# Shaping a minibinder against a Vibrio glyoxalase

The target is a glyoxalase from Vibrio, possibly a single domain of the full protein.

Target sequence: MSGQFHHISLTVSDLIVSQKFYALFGYQLERNFQDEQVTIHMLENQGSRIELFHFNGEAFTPTPEPLMTLRRMGITHFALRVSGLETFHRKLSEVTNITTIYNARLGSFRYFFCSDPDGNQIEVIEE

The starting design is a 65-residue minibinder: MKLFDLFKSKEEIEKFFQEQLDAYVEFNPDDPNLEEKKKKQKEIMKEYWEFYEKNPPSKRKKLKR

Folding the sequences together gives this model.
Amino acid sequence: MSGQFHHISLTVSDLIVSQKFYALFGYQLERNFQDEQVTIHMLENQGSRIELFHFNGEAFTPTPEPLMTLRRMGITHFALRVSGLETFHRKLSEVTNITTIYNARLGSFRYFFCSDPDGNQIEVIEE
Amino acid sequence: MKLFDLFKSKEEIEKFFQEQLDAYVEFNPDDPNLEEKKKKQKEIMKEYWEFYEKNPPSKRKKLKR
Repeated sequence: MSGQFHHISLTVSDLIVSQKFYALFGYQLERNFQDEQVTIHMLENQGSRIELFHFNGEAFTPTPEPLMTLRRMGITHFALRVSGLETFHRKLSEVTNITTIYNARLGSFRYFFCSDPDGNQIEVIEE
Repeated sequence: MKLFDLFKSKEEIEKFFQEQLDAYVEFNPDDPNLEEKKKKQKEIMKEYWEFYEKNPPSKRKKLKR
């Protein structure tokens, strides 16, 4: 098999905060790299990966408004599968902004959205 | 090297990795792969520790993110 999803990369304002957030979903540091311009943490969970990029610089550009509300081209969100959706919903409500739990019209799964530490939209899904 | 700006001591590294594991267990108490995750985390923490030993904070302080 020659083409498989490997990771998504996120530019983050704080590596510690973001790594702690994704640890809730089971992501652990797999590899790291650092030079004068960048610190990179590759996080891994059961074969899937999230890469965190922190650029060393004077200016921090905040996360733009969510693409879903702006009709902009690009990645609108990514999704993380969990077991125990109600438990995740309750506990994440203490950590960040979340939506209510929705029932999917296609299939029999449920989901909600939450924000990561930099405002990226995460779909939390139970199948 | 900017990695050590994240942590000021080995104790902070150990606390960080323990906090990540504790959060995962709280959110996923019934994960059948928990022991495998604990073992993998200890190996990664050891690699991180060895890197820290080569670049202790006393040599690299004063740099901003």

The site spans helices, strands and loops. The target's helices present nonpolar I16, A23, L24, F88 and L92 among polar Q19, K20 and K91, while a loop at G26 leads into a strand bearing Q28 and L29. The binder meets this surface with two helices and its loops.

All structures and binding outcomes here are predictions drawn from a modeled interface, and none is measured. Each candidate is made from the running best, initially the starting design, and compared with it.

## 1. F16I

F16I on this target is a probable impairment. In helix 1, binder F16 lies against target I16, Q19 and K20, whereas the isoleucine variant cannot be placed reliably. A smaller, branched side chain presumably fails to cover the surface that the flat ring spans. The starting design remains the running best.

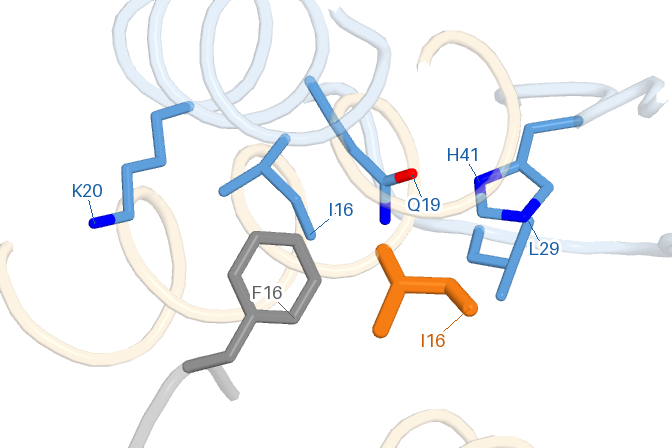
F16I laid onto the earlier pose, with the old side chain gray, the new one orange, and target residues, including I16, Q19 and K20, blue. Each close-up shows one of several predicted models, with close polar atoms joined by dashes; a bond that most other predictions lack is treated as absent in the text.

## 2. L3Y, N28Q and Q41W

With L3Y, N28Q and Q41W introduced, the predicted affinity rises sharply. In the loop after helix 1, binder N28 hydrogen-bonds to the backbone of target L24 and rests on F88. The longer glutamine keeps these contacts and also reaches target V82 and the backbone of S83. In helix 2, binder Q41 only grazes target Q28, while tryptophan settles against both that residue and G26. Binder position 3 gives up its hold on target Q34, and the pose shifts.

Longer reach and a broad ring plausibly outweigh that loss, though no single substitution can take the credit. All three are carried forward.

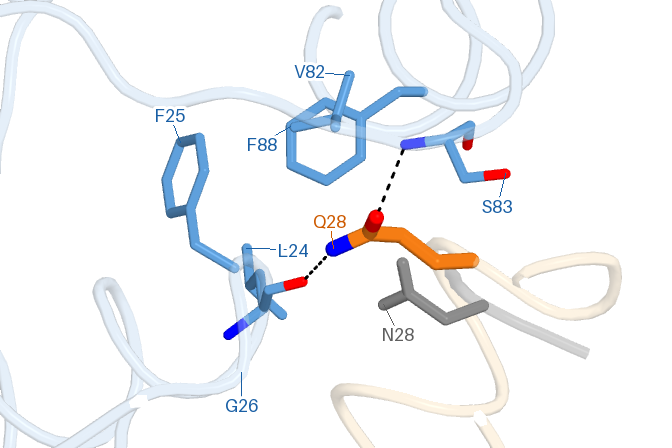
N28Q beside target L24, F25, G26, V82, S83 and F88.

## 3. F16Y and Q20M

In this binder, F16Y with Q20M greatly reduces predicted binding. Beforehand, binder F16 contacts target I16 and Q19, and binder Q20 hydrogen-bonds to target Q19 while touching A23. Afterward, no dependable pose emerges. Tyrosine adds a hydroxyl that may be hard to accommodate, and methionine lacks glutamine's hydrogen-bonding amide, so either could be responsible. Neither is kept.

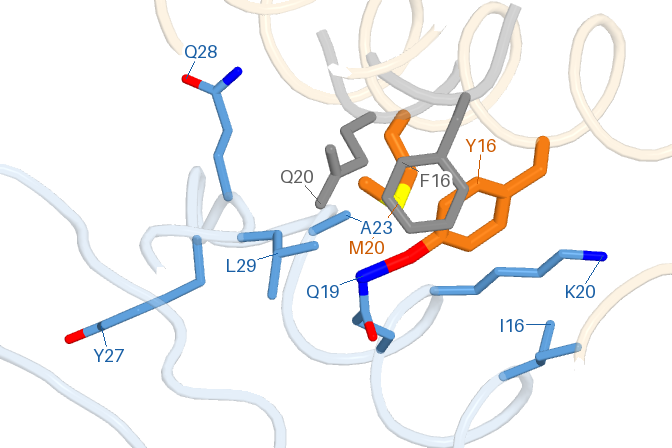
F16Y and Q20M near target I16, Q19, K20 and A23.

## 4. F27V

The predicted binding outcome for F27V, compared with the running best, is a large loss. Binder F27, at the end of helix 1, nestles among target L24, F88, K91 and L92. With valine, the binder's placement becomes uncertain. Valine is nonpolar too, but probably too short to fill this largely hydrophobic patch. F27 stays.

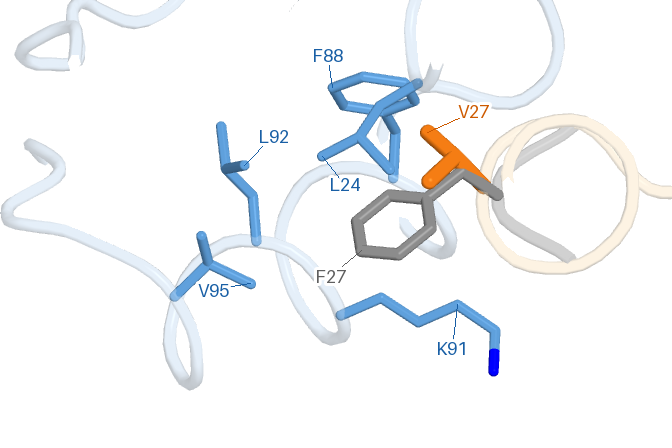
F27V laid onto the earlier pose, among target L24, F88, K91 and L92.

## 5. F27L

F27L is a probable impairment, and a severe one. The binder adopts a different pose, in which leucine has left the patch around target F88 and merely brushes target L29. Taken with the valine result, this suggests that hydrophobicity alone is insufficient and that the ring's size or flat shape matters. The candidate is set aside.

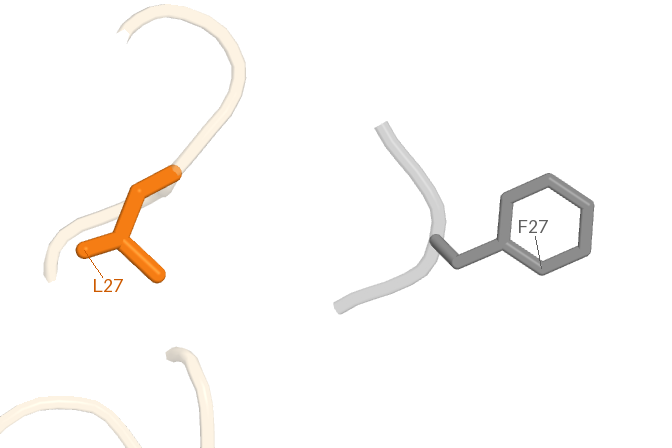
F27L with the old binder laid onto the new pose, and no target residue near enough to draw.

## 6. K40R and I44L

With K40R and I44L introduced into helix 2, the modeled affinity rises. Binder K40 forms a salt bridge with target E44, and arginine, whose charged group is broader, engages E30 as well. At binder position 44, leucine keeps the contact with target Q28 and trades L29 for E30. Better charge pairing or better packing could explain the gain. Both substitutions enter the running best.

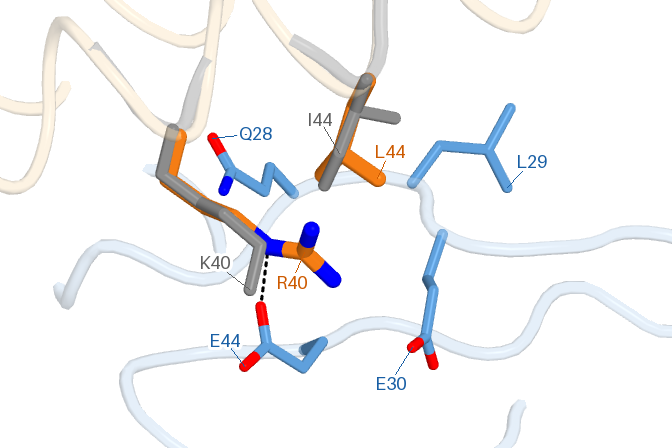
K40R and I44L beside target Q28, L29, E30 and E44.

## 7. F4V, Q28I and L44Y

In this binder, F4V, Q28I and L44Y together strongly reduce predicted binding. Binder F4 lies on target F33 and Q34, whereas valine hardly reaches Q34. Isoleucine at binder position 28 still touches target F88, but cannot make glutamine's hydrogen bonds to the backbone of target L24, F25 and S83. Tyrosine at binder position 44 adds contact with target L29, and the pose shifts.

The lost hydrogen bonds are a plausible cause, although their effect is not isolated. The running best is unchanged.

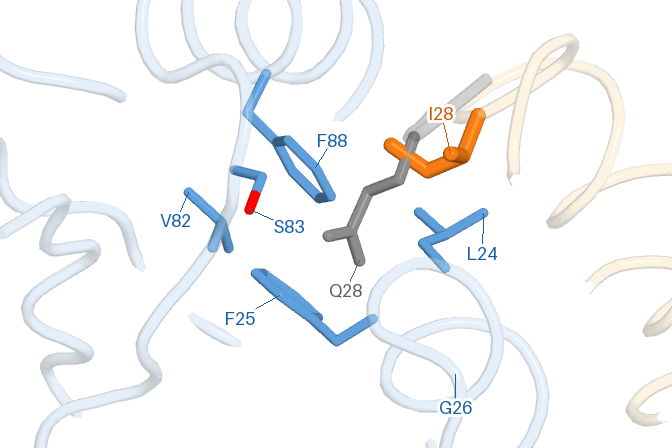
Q28I beside target L24, F25, V82, S83 and F88.

## 8. L6Q, F27D and P32D

Against the running best, the computed outcome for L6Q, F27D and P32D is a heavy loss. Binder L6 had rested on target N32, binder P32 had grazed S83, and binder F27 had occupied the hydrophobic patch. The variant has no reliable pose. Burying a charged aspartate among nonpolar residues should be costly, which fits the earlier sensitivity of F27, though the loop substitutions may contribute. All are discarded.

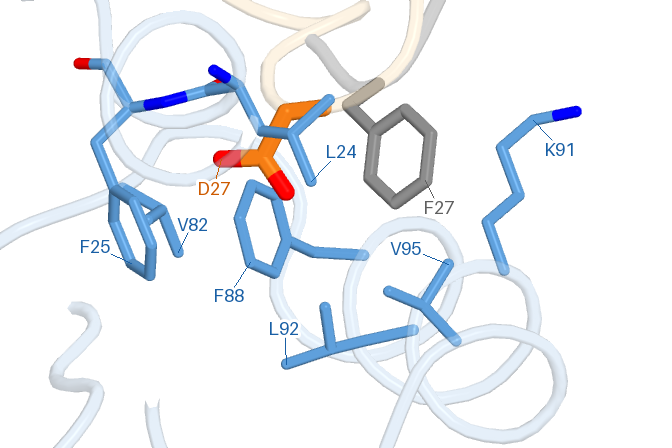
F27D laid onto the earlier pose, near target L24, F88, K91 and L92.

## 9. A23G

A23G is a probable improvement. This helix 1 position makes only glancing contact with target L24, as either alanine or glycine, but the pose shifts. Binder F4 gains a backbone hydrogen bond to target Q34, and binder Q20 packs against target Q19. Meanwhile, binder Q28 loses target V82 and S83, and binder E26 approaches the like-charged target E94.

Glycine usually destabilizes a helix, yet removing the methyl group may let this one settle differently. The mixed contact changes offer no clear explanation. A23G is carried forward.

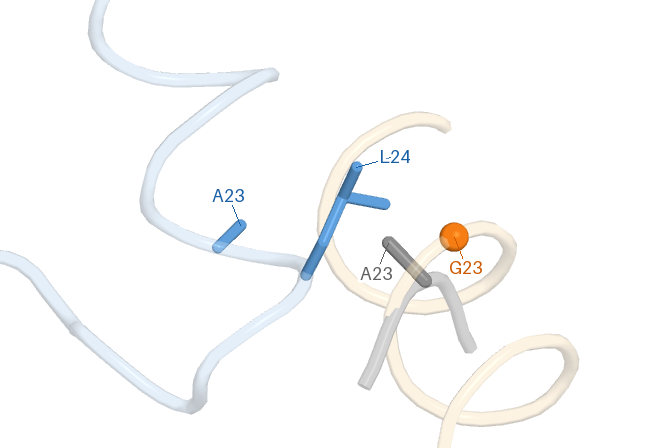
Binder A23G opposite target A23 and L24.

## 10. Q20I, W41F and Y48S

With Q20I, W41F and Y48S introduced, the expected affinity falls steeply. Isoleucine at binder position 20 touches target K20 and A23 but forfeits the hydrogen bond to Q19. Phenylalanine at binder position 41 retains tryptophan's partners, target A23 and Q28. Farther along helix 2, serine loses the contact that binder Y48 made with target L29. The missing hydrogen bond and the bared leucine are both reasonable suspects. Nothing is retained.

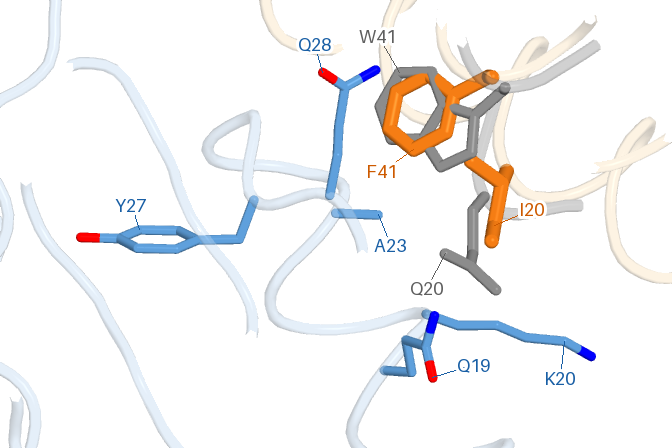
Q20I and W41F near target Q19, K20, A23 and Q28.

## 11. K64L

In this binder, K64L does not appreciably alter predicted binding. The position lies in the C-terminal loop, where neither lysine nor leucine makes lasting contact with the target. A new hydrophobic side chain presumably offers little without a surface to cover. The running best keeps K64.

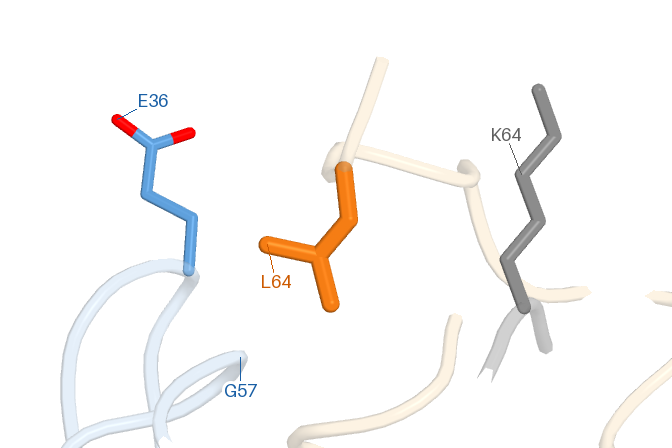
K64L with the old binder laid onto the new pose, and target E36 and G57 drawn.

## 12. E26D and Y52Q

The predicted outcome for E26D with Y52Q, relative to the running best, is a large loss. Aspartate preserves binder E26's salt bridge to target K91 and no longer sits near target E94. Binder Y52 has no stable target partner, and glutamine only skims target N32. Elsewhere, some contacts form, while binder K37 loses its packing and backbone hydrogen bond with target Q28.

Contacts at the substituted positions do not explain so large a drop. The candidate is dropped.

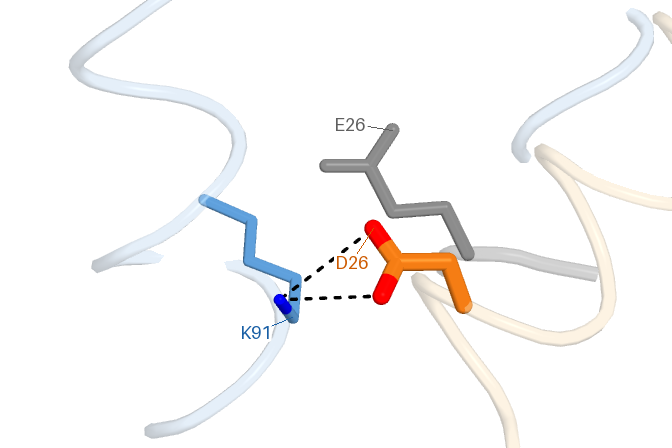
E26D beside target K91.

## 13. Q20M and R40M

Q20M with R40M is a probable impairment of large size. Methionine at binder position 20 lies against target Q19, K20 and A23, but the hydrogen bond to Q19 disappears. At binder position 40, methionine touches target Q28, as arginine does in the running best, but removes a positive charge from the vicinity of target E30 and E44. Added packing apparently fails to compensate for lost polar character at one or both positions. Neither substitution is kept.

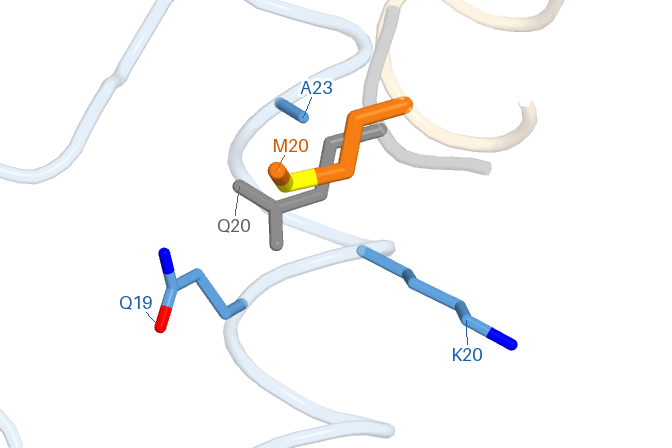
Q20M beside target Q19, K20 and A23.

## 14. W41M

With W41M introduced, the computed affinity falls. Binder W41 spans target A23 and Q28, bridging a helix and a strand, while methionine reaches only Q28. Because this substitution comes alone, it gives direct support to tryptophan, whose broad, rigid ring probably covers the gap better than a flexible chain. W41 stays.

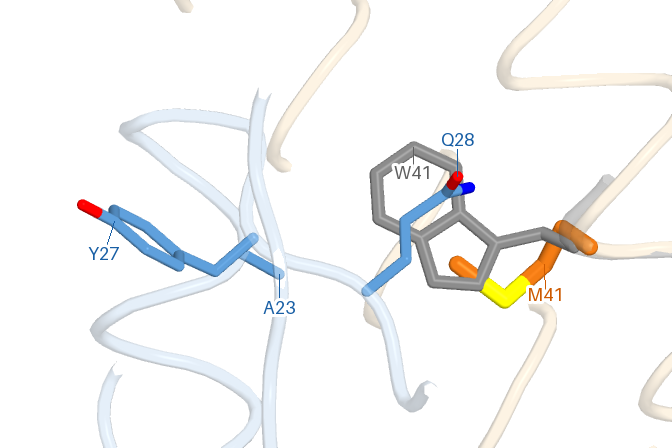
W41M near target A23, Y27 and Q28.

## 15. K2Q and F27V

In this binder, K2Q with F27V sharply reduces modeled binding. Binder K2 has no persistent target contact to lose, but valine again removes the ring from the patch around target F88, and no trustworthy pose results. F27V alone was damaging in candidate 4, making it the likelier cause. The running best stands.

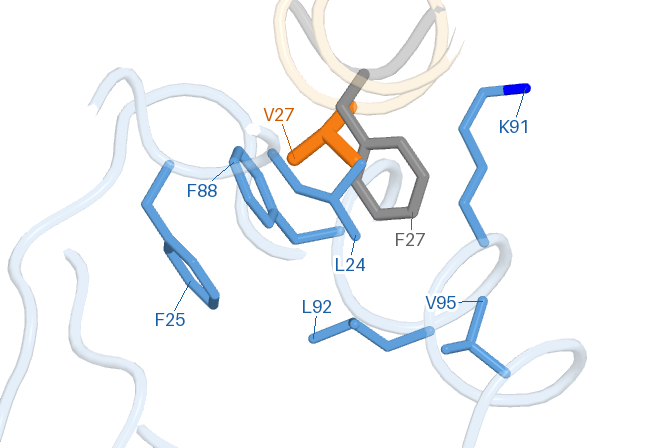
F27V laid onto the earlier pose, with target L24, F25, F88, K91 and L92.

## 16. K2P, F27L and Q28H

Compared with the running best, the expected outcome for K2P, F27L and Q28H is a major loss. Binder K2 is not engaged, but binder F27 fills the hydrophobic patch, and binder Q28 hydrogen-bonds to the backbone of target L24 and F25. The variant cannot be positioned with confidence. Leucine could account for this, as in candidate 5, so little can be concluded about proline or histidine. None is carried forward.

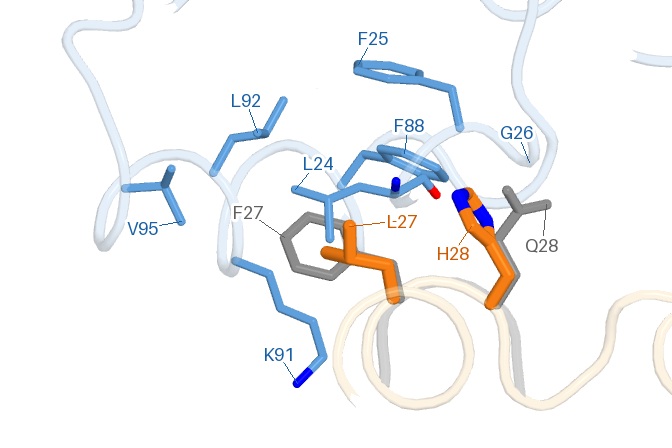
F27L and Q28H laid onto the earlier pose, near target L24, F25, F88 and L92.

## 17. F7A, F16E and E26K

F7A, F16E and E26K together are a probable severe impairment. Binder F7 only brushes target I16, but binder F16 covers target I16 and Q19, and binder E26 pairs with target K91. No convincing pose survives the substitutions. Placing a charge on a packing surface and turning an attraction into a repulsion could each do harm. The candidate is rejected.

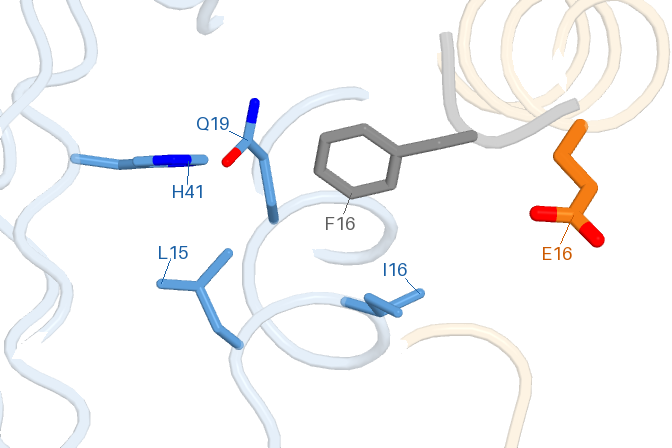
F16E laid onto the earlier pose, near target L15, I16, Q19 and H41.

## The final design

The overall best is candidate 9, which carries L3Y, A23G, N28Q, K40R, Q41W and I44L. It is predicted to bind far better than the starting design, and its interface is modeled with confidence.

Final sequence: MKYFDLFKSKEEIEKFFQEQLDGYVEFQPDDPNLEEKKKRWKELMKEYWEFYEKNPPSKRKKLKR

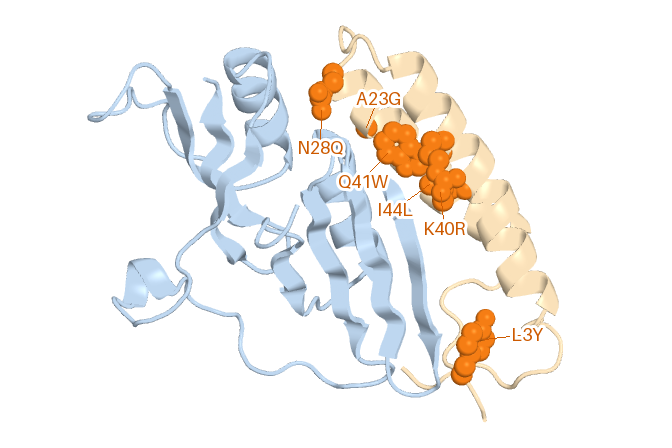
The final complex, with the target pale blue, the binder pale orange, and side chains that differ from the start as orange spheres.

## What this target wants from a binder

The predictions favor aromatic side chains at the main packing positions: binder F27 among target L24, F88, K91 and L92, binder F16 against target I16 and Q19, and binder W41 across target A23 and Q28. Single substitutions support each of these.

Around them, the predictions favor well-placed polar groups, though the evidence comes from combined substitutions. Binder Q20 hydrogen-bonds to target Q19, binder Q28 to the target backbone at L24 and F25, and binder E26 pairs with target K91. Glycine is preferred to alanine at binder position 23. Binder R40 and L44 are favored as a pair, although arginine's salt bridges do not persist in the final model, where binder L44 and Y48 cover target L29.

The predictions argue against shrinking the key aromatic side chains, replacing them with charges, or trading the hydrogen-bonding glutamines for nonpolar residues.